The target is a bacterial protein of the PD-(D/E)XK nuclease superfamily, possibly a single domain of it. Its binding site is a mostly helical surface bordered by loops and a strand. The binder is a 64-residue minibinder with two helices.

Target sequence: MKGYEALLTGDLEAFHGVVSALFAAIPYLNFTGNEISRYEGFYASVLYAFIASFRLVVRVEECTHKGRIDMSIELDDAVYILEFKVDEQGMALGQIRERGYAQKYTGTHKKVFGIGVCFSSTAHNISKFSWEKMDLSTPERQ

Starting binder: HLSLEEIKARVQEHIEYNRRLRAAEESGDPEGEREARRELAGVDAELRELGRQLAEALRRIDEQ

Predicted starting complex, target first:
Amino acid sequence: MKGYEALLTGDLEAFHGVVSALFAAIPYLNFTGNEISRYEGFYASVLYAFIASFRLVVRVEECTHKGRIDMSIELDDAVYILEFKVDEQGMALGQIRERGYAQKYTGTHKKVFGIGVCFSSTAHNISKFSWEKMDLSTPERQ
Amino acid sequence: HLSLEEIKARVQEHIEYNRRLRAAEESGDPEGEREARRELAGVDAELRELGRQLAEALRRIDEQ
């Protein structure tokens, strides 16, 4: 399970590759609908189902038909916070910062990563994949 | 065999039950909270199985 191993080791470039391969393989799966690419939540739904198979603590904060899904994947020593966009650029990772999702894990002493994933409905795959380690040491007196 | 329409339907149910859970939490409705969590557990099990089938299909394509 390459995707599971990538998250277990914190290898987010490998995780990016696994997700890209997943969406590149979709045309060769049991793909019966020809208008699915217009469904705004299609990419997020497929990715969520794929990640749900990892037997990890997976939480979905919000999954909407707008093609955006907030997801967290919790391991023993790391948490991944994912934000998804379709045909929008540069906003997914910034939104994780603004919403303060990482702060809920301050007491766990886990490493927290934010992952922004943008999909292209034209390319039927990822158009942008960005990640960063979130800084949990926001001073109260700043 | 693998149905993208079924995945879509299960994810839509997951969104709906999460909405109900948040509403029950905000209104202080512990019975509604318990019911929403029960429904989410059922949908999560179905999604996990669909995800397993998707991962297996991807593995077979990788092997040729």

All structures and effects here come from prediction, and none has been checked by experiment. Each variant is compared with the reference, the best design up to that point. Mutations are always in the binder.

## Variant 1: position 54

L to R at position 54, in the second helix, gives a poorer predicted binder. The leucine rests against target F50, whereas the arginine variant cannot be placed reliably. A charge probably suits this nonpolar spot badly. The starting design remains the reference.

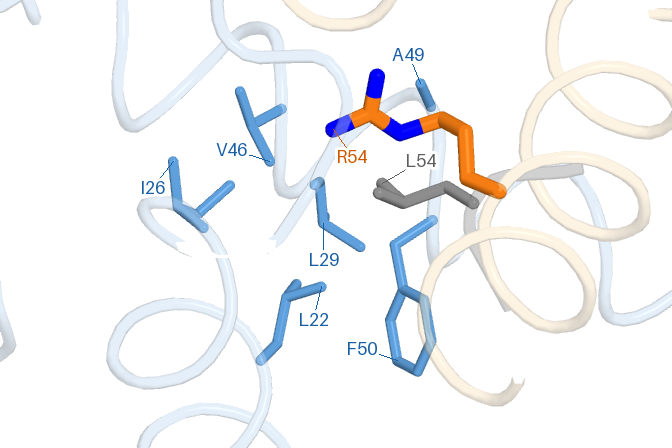
L to R at position 54, overlaid on the earlier pose near target V46 and F50, with the old side chain gray, the new one orange and target residues blue. Only one of the repeated predictions is pictured each time, with dashes for its possible hydrogen bonds; the text counts only contacts that most of the models share.

## Variant 2: position 54

L to I at position 54 is predicted to bind better and becomes the reference. Isoleucine keeps the nonpolar contact with target F50. In the first helix, binder L4 trades target F31 for Y39, and binder H14 gains a hydrogen bond to the backbone of target V60. The benefit may come from this resettling.

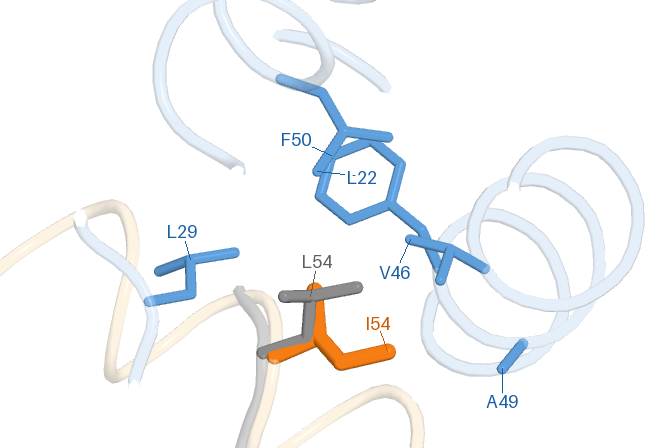
L to I at position 54, near target L22, V46 and F50.

## Variant 3: position 47

L to I at position 47, in the second helix, is expected to help and is kept. Leucine touches target Y48, while isoleucine also reaches A49, suggesting that its branching fits better here. Binder R22 also gains a hydrogen bond to the backbone of target E61.

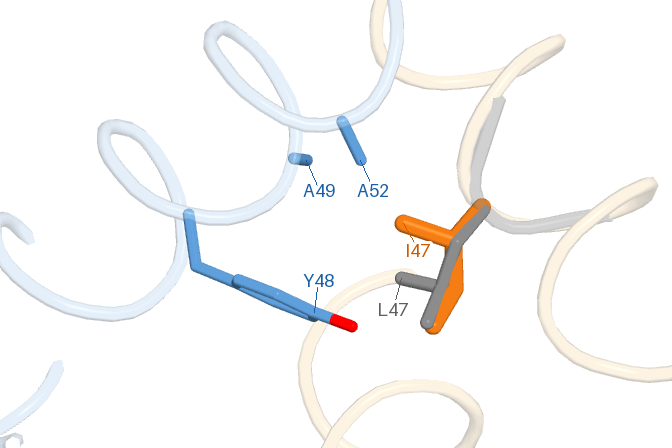
L to I at position 47, with target Y48, A49 and A52.

## Variant 4: positions 3, 4 and 52

With S to L at position 3, L to W at position 4 and R to Y at position 52, the predicted effect is strongly negative. No dependable pose emerges, and the reference stands. Binder S3 and R52 only graze the target, but L4 nestles against target F31, I36 and F42. Tryptophan may be too bulky there, though it is not tested alone.

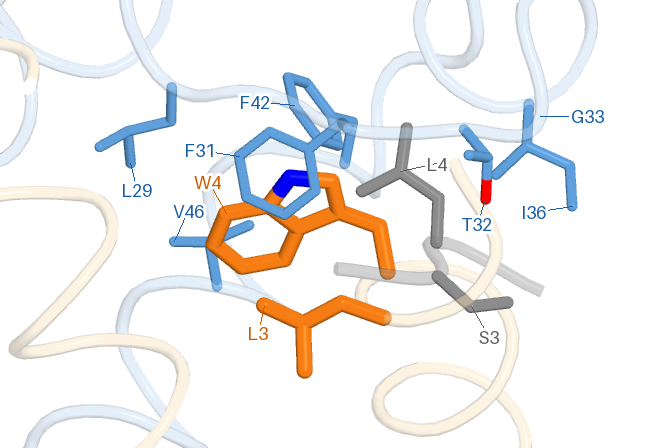
L to W at position 4 and S to L at position 3, overlaid on the earlier pose near target F31, T32 and F42.

## Variant 5: positions 3, 18 and 21

S to L at position 3, N to Q at position 18 and L to D at position 21 make a far poorer predicted binder, which is dropped. Its placement is uncertain. Binder N18 hydrogen-bonds to the backbone of target V60 in the reference, and the longer glutamine might miss it. Aspartate could also weaken the first helix.

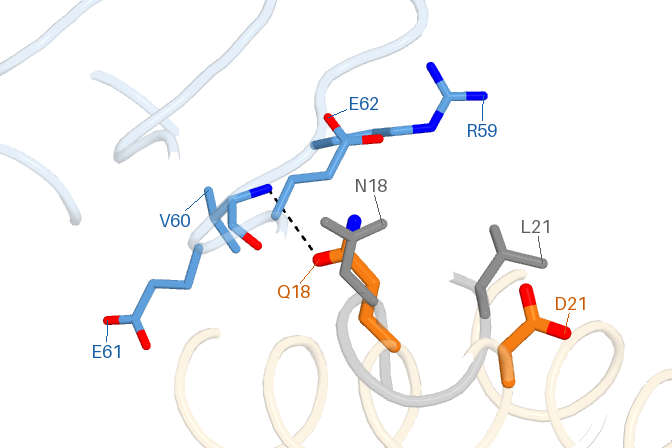
N to Q at position 18 and L to D at position 21, near target R59, V60 and E61.

## Variant 6: positions 2 and 21

L to M at position 2 with L to F at position 21 is inferior by the score and is not kept. In the N-terminal loop, methionine preserves leucine's contact with target F31 and backbone hydrogen bonds to T32, but loses L29. Neither residue at position 21 touches the target consistently. Binder R22 loses its bond to target E61 and approaches target R59, a possible repulsion.

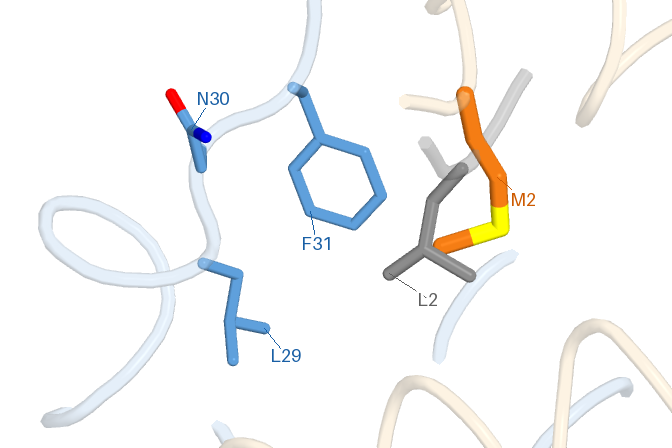
L to M at position 2, beside target L29, N30 and F31.

## Variant 7: positions 2, 54 and 58

The combination of L to M at position 2, I to V at position 54 and L to P at position 58 is predicted to bind much worse. It yields no trustworthy pose and is discarded. Binder I54 and L58 together cover target L22, V46 and F50. Valine offers that patch less surface, and proline likely disrupts the second helix.

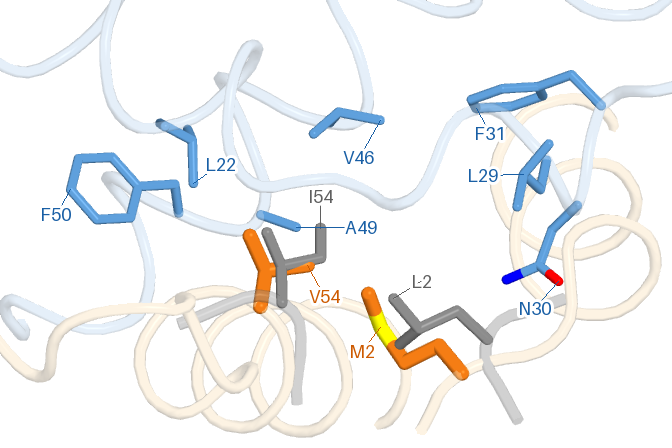
I to V at position 54 and L to M at position 2, with target F31, V46 and F50.

## Variant 8: positions 54, 55 and 57

I to L at position 54, A to S at position 55 and A to L at position 57 are together superior by the score, giving a new reference. The pose shifts, and binder L2 releases target F31 and T32. The restored L54 adds target L22 and A49 to V46 and F50. Binder S55 hydrogen-bonds to target S53, where alanine lay against F50, and binder L57 meets target A25. Broader coverage plausibly explains the gain, but no single mutation can be credited.

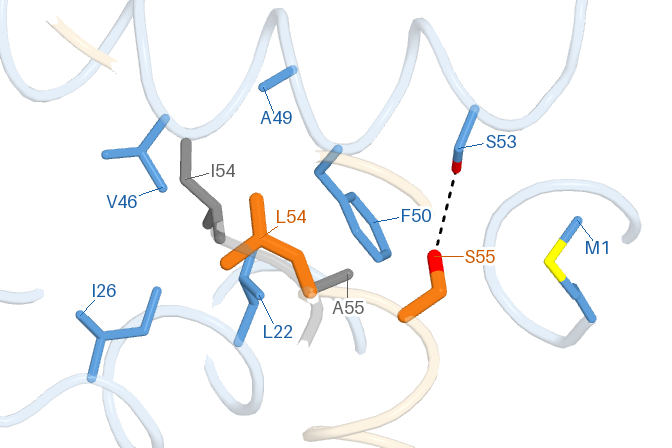
I to L at position 54 and A to S at position 55, with target L22, F50 and S53.

## Variant 9: positions 7, 22 and 51

I to V at position 7, R to I at position 22 and G to A at position 51 are expected to hurt badly. The model cannot settle on a pose, and the reference stays. Binder I7 lies against target S45 and V46, which valine may struggle to reach. Binder G51 skims target A49, F50 and S53, so even an added methyl group might crowd the interface.

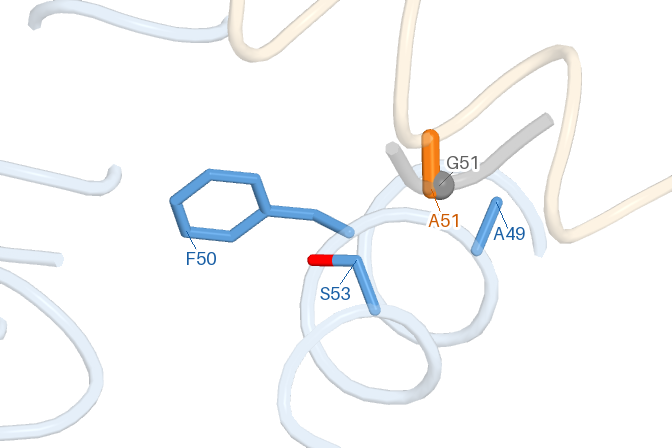
G to A at position 51, facing target A49, F50 and S53.

## Variant 10: positions 4, 11 and 14

L to P at position 4, V to R at position 11 and H to E at position 14 produce a much poorer predicted binder. It docks unreliably and is set aside. Binder L4 normally touches target I26 and F42, V11 touches S45 and Y48, and H14 hydrogen-bonds to that tyrosine. A proline and two charges probably spoil this face of the first helix.

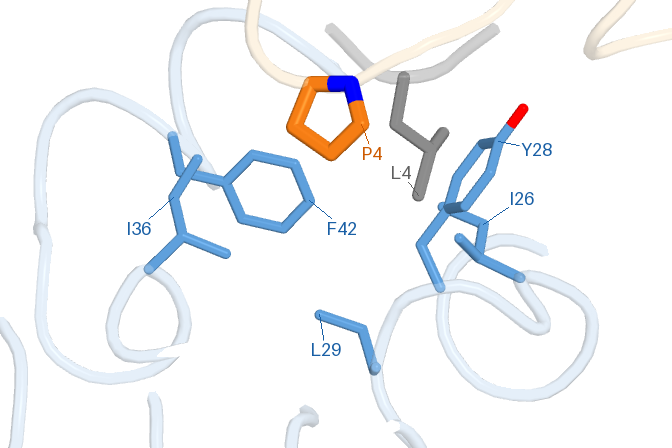
L to P at position 4, near target I26, I36 and F42.

## Variant 11: position 12

Q to R at position 12 leaves predicted binding about the same, so the reference is unchanged. Neither side chain makes lasting contact with the target, which fits the neutral result.

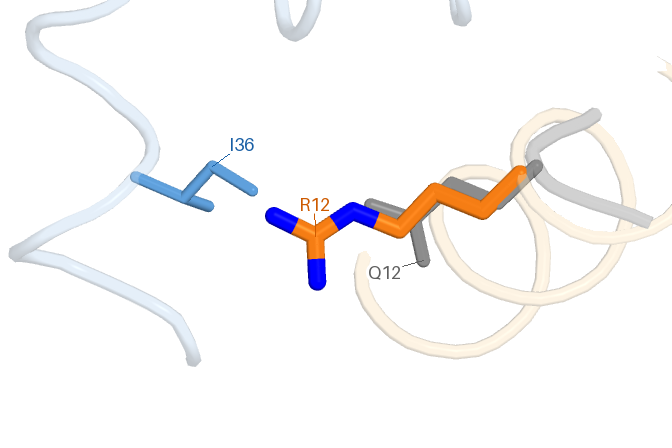
Q to R at position 12, with target I36.

## Variant 12: position 48

For R to L at position 48, the predicted effect is negative, and arginine stays. Leucine settles against target S53, which arginine only brushes. However, binder L4 loses target I26 and binder I15 loses target E61, and these distant losses may outweigh the local gain.

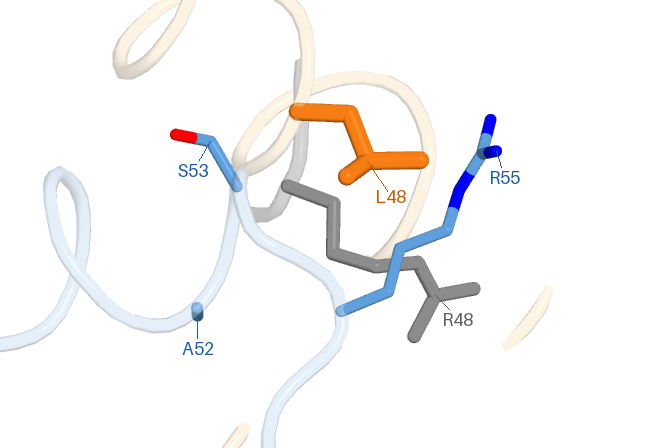
R to L at position 48, near target A52, S53 and R55.

## Variant 13: positions 8 and 12

K to Y at position 8 with Q to R at position 12 is a better predicted binder, and both mutations carry forward. Lysine hardly reaches target S45, whereas the tyrosine ring sits against target I36, G41 and F42. Binder R12 now forms a salt bridge with target E61. Since the arginine alone is neutral, the tyrosine appears to drive the gain, perhaps partly by positioning that bridge.

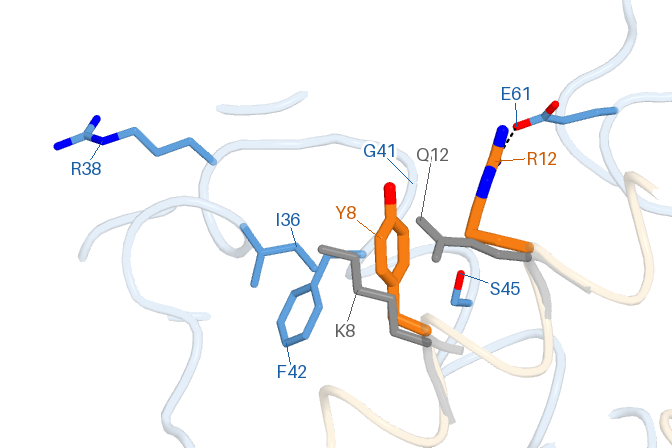
K to Y at position 8 and Q to R at position 12, with target I36, F42 and E61.

## Variant 14: positions 1, 48 and 61

H to Q at position 1, R to Y at position 48 and I to A at position 61 are predicted to bind better and form the next reference. Binder R48 sits near the like charge of target R55. Tyrosine instead lies against target S53 and R55 and hydrogen-bonds to the latter. Position 1 stays off the target, and binder A61 loosens contact with target A25. The tyrosine is thus the likeliest contributor, though it is not isolated.

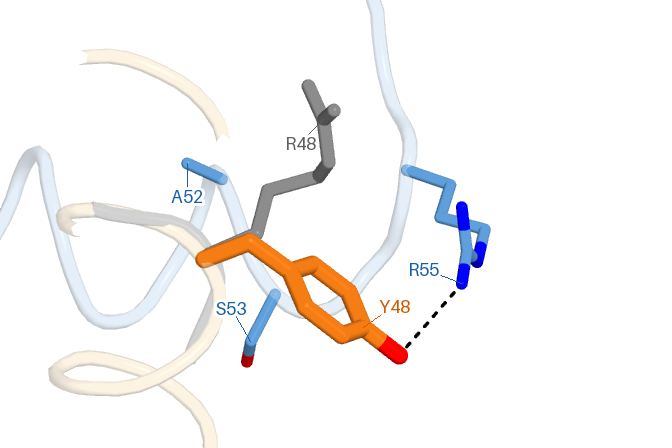
R to Y at position 48, with target A52, S53 and R55.

## Variant 15: positions 4, 12 and 48

L to H at position 4, R to N at position 12 and Y to L at position 48 are far inferior by the score, and none is kept. Histidine gives up leucine's contacts with target I26, N30, F31 and F42, merely grazing P27. The salt bridge to target E61 and the hydrogen bond to target R55 both disappear. Scattered new contacts apparently cannot compensate.

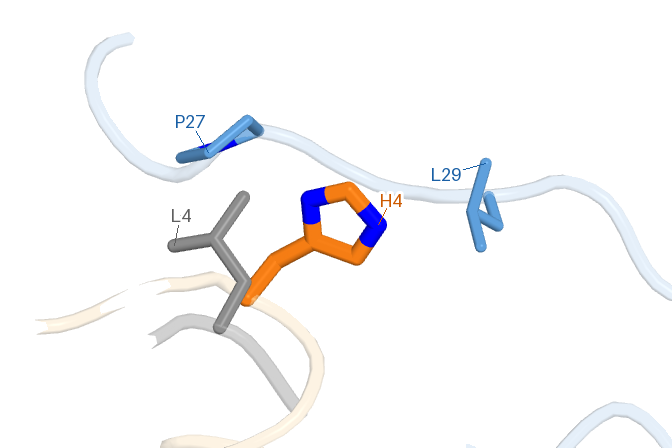
L to H at position 4 near target P27 and L29, with the old binder overlaid on the new pose.

## Variant 16: position 55

S to N at position 55 makes essentially no predicted difference, and serine is retained. Both hydrogen-bond to target S53, and asparagine's added contact with target F50 brings no evident benefit.

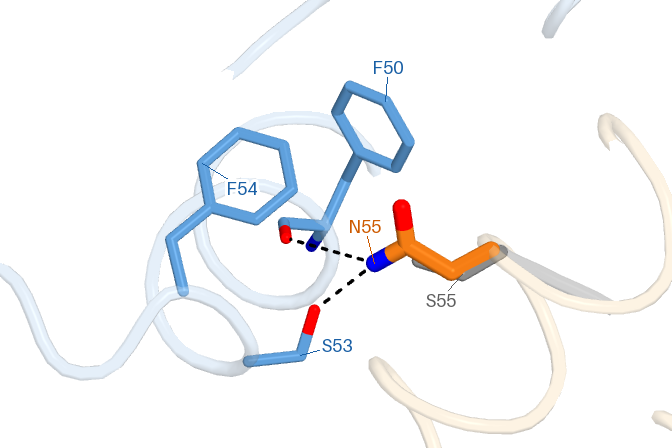
S to N at position 55, with target F50, S53 and F54.

## Variant 17: positions 4, 7 and 48

L to P at position 4, I to K at position 7 and Y to R at position 48 are expected to hurt greatly and are rejected. Proline keeps target N30 and F31 and adds T32, but loses I26 and F42. Lysine meets target F31, whereas isoleucine lay on S45. Arginine again puts a positive charge beside target R55. Each could contribute to the decline.

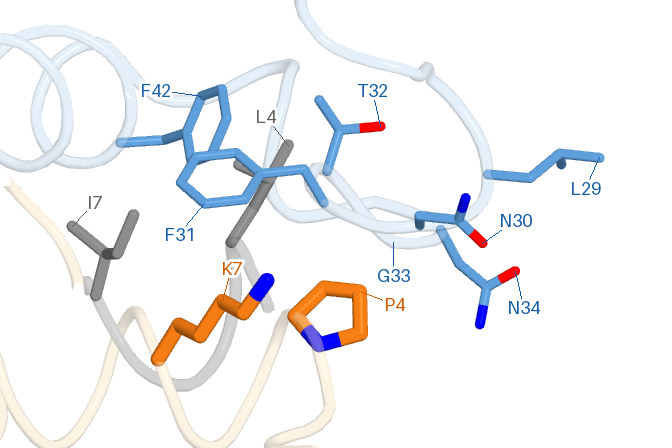
L to P at position 4 and I to K at position 7, near target F31, T32 and F42.

## Final design

The best design overall is variant 14, a far better predicted binder than the start, with a confidently modelled interface. It carries Q1, Y8, R12, I47, Y48, S55, L57 and A61, and position 54 is back to leucine.

Final binder: QLSLEEIYARVREHIEYNRRLRAAEESGDPEGEREARRELAGVDAEIYELGRQLSELLRRADEQ

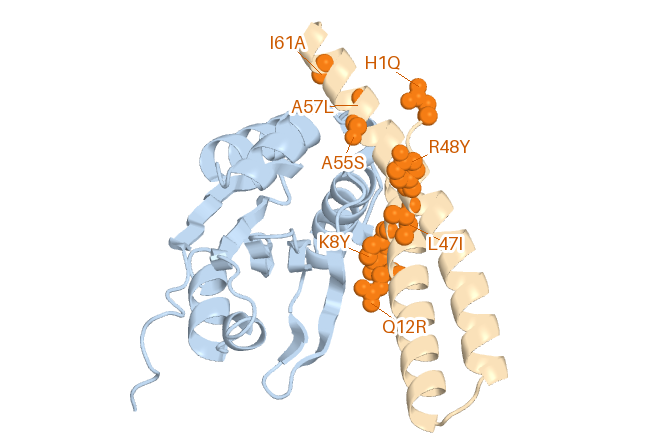
The final complex, with the target pale blue, the binder pale orange and side chains that differ from the start as orange spheres.

## What the target wants

The predictions favor nonpolar side chains along both binder helices. On the first, L4 covers target I26, F31 and F42, and aromatic Y8 covers I36, G41 and F42. Binder I7 and V11 rest on target S45. On the second, I47 meets target Y48 and A49, while leucines 54, 57 and 58 span the patch around target L22, A25 and F50.

Favored polar contacts pair binder H14 with target Y48, binder R12 with target E61, and binder Y48 with target R55. Serine or asparagine at position 55 serves target S53 about equally.

The predictions argue against arginine at position 54, leucine at position 48 and positive charge beside target R55. Replacing binder L4, adding helical prolines, charging positions 7 and 11 or enlarging G51 also looks risky, although those changes are seen only in combinations.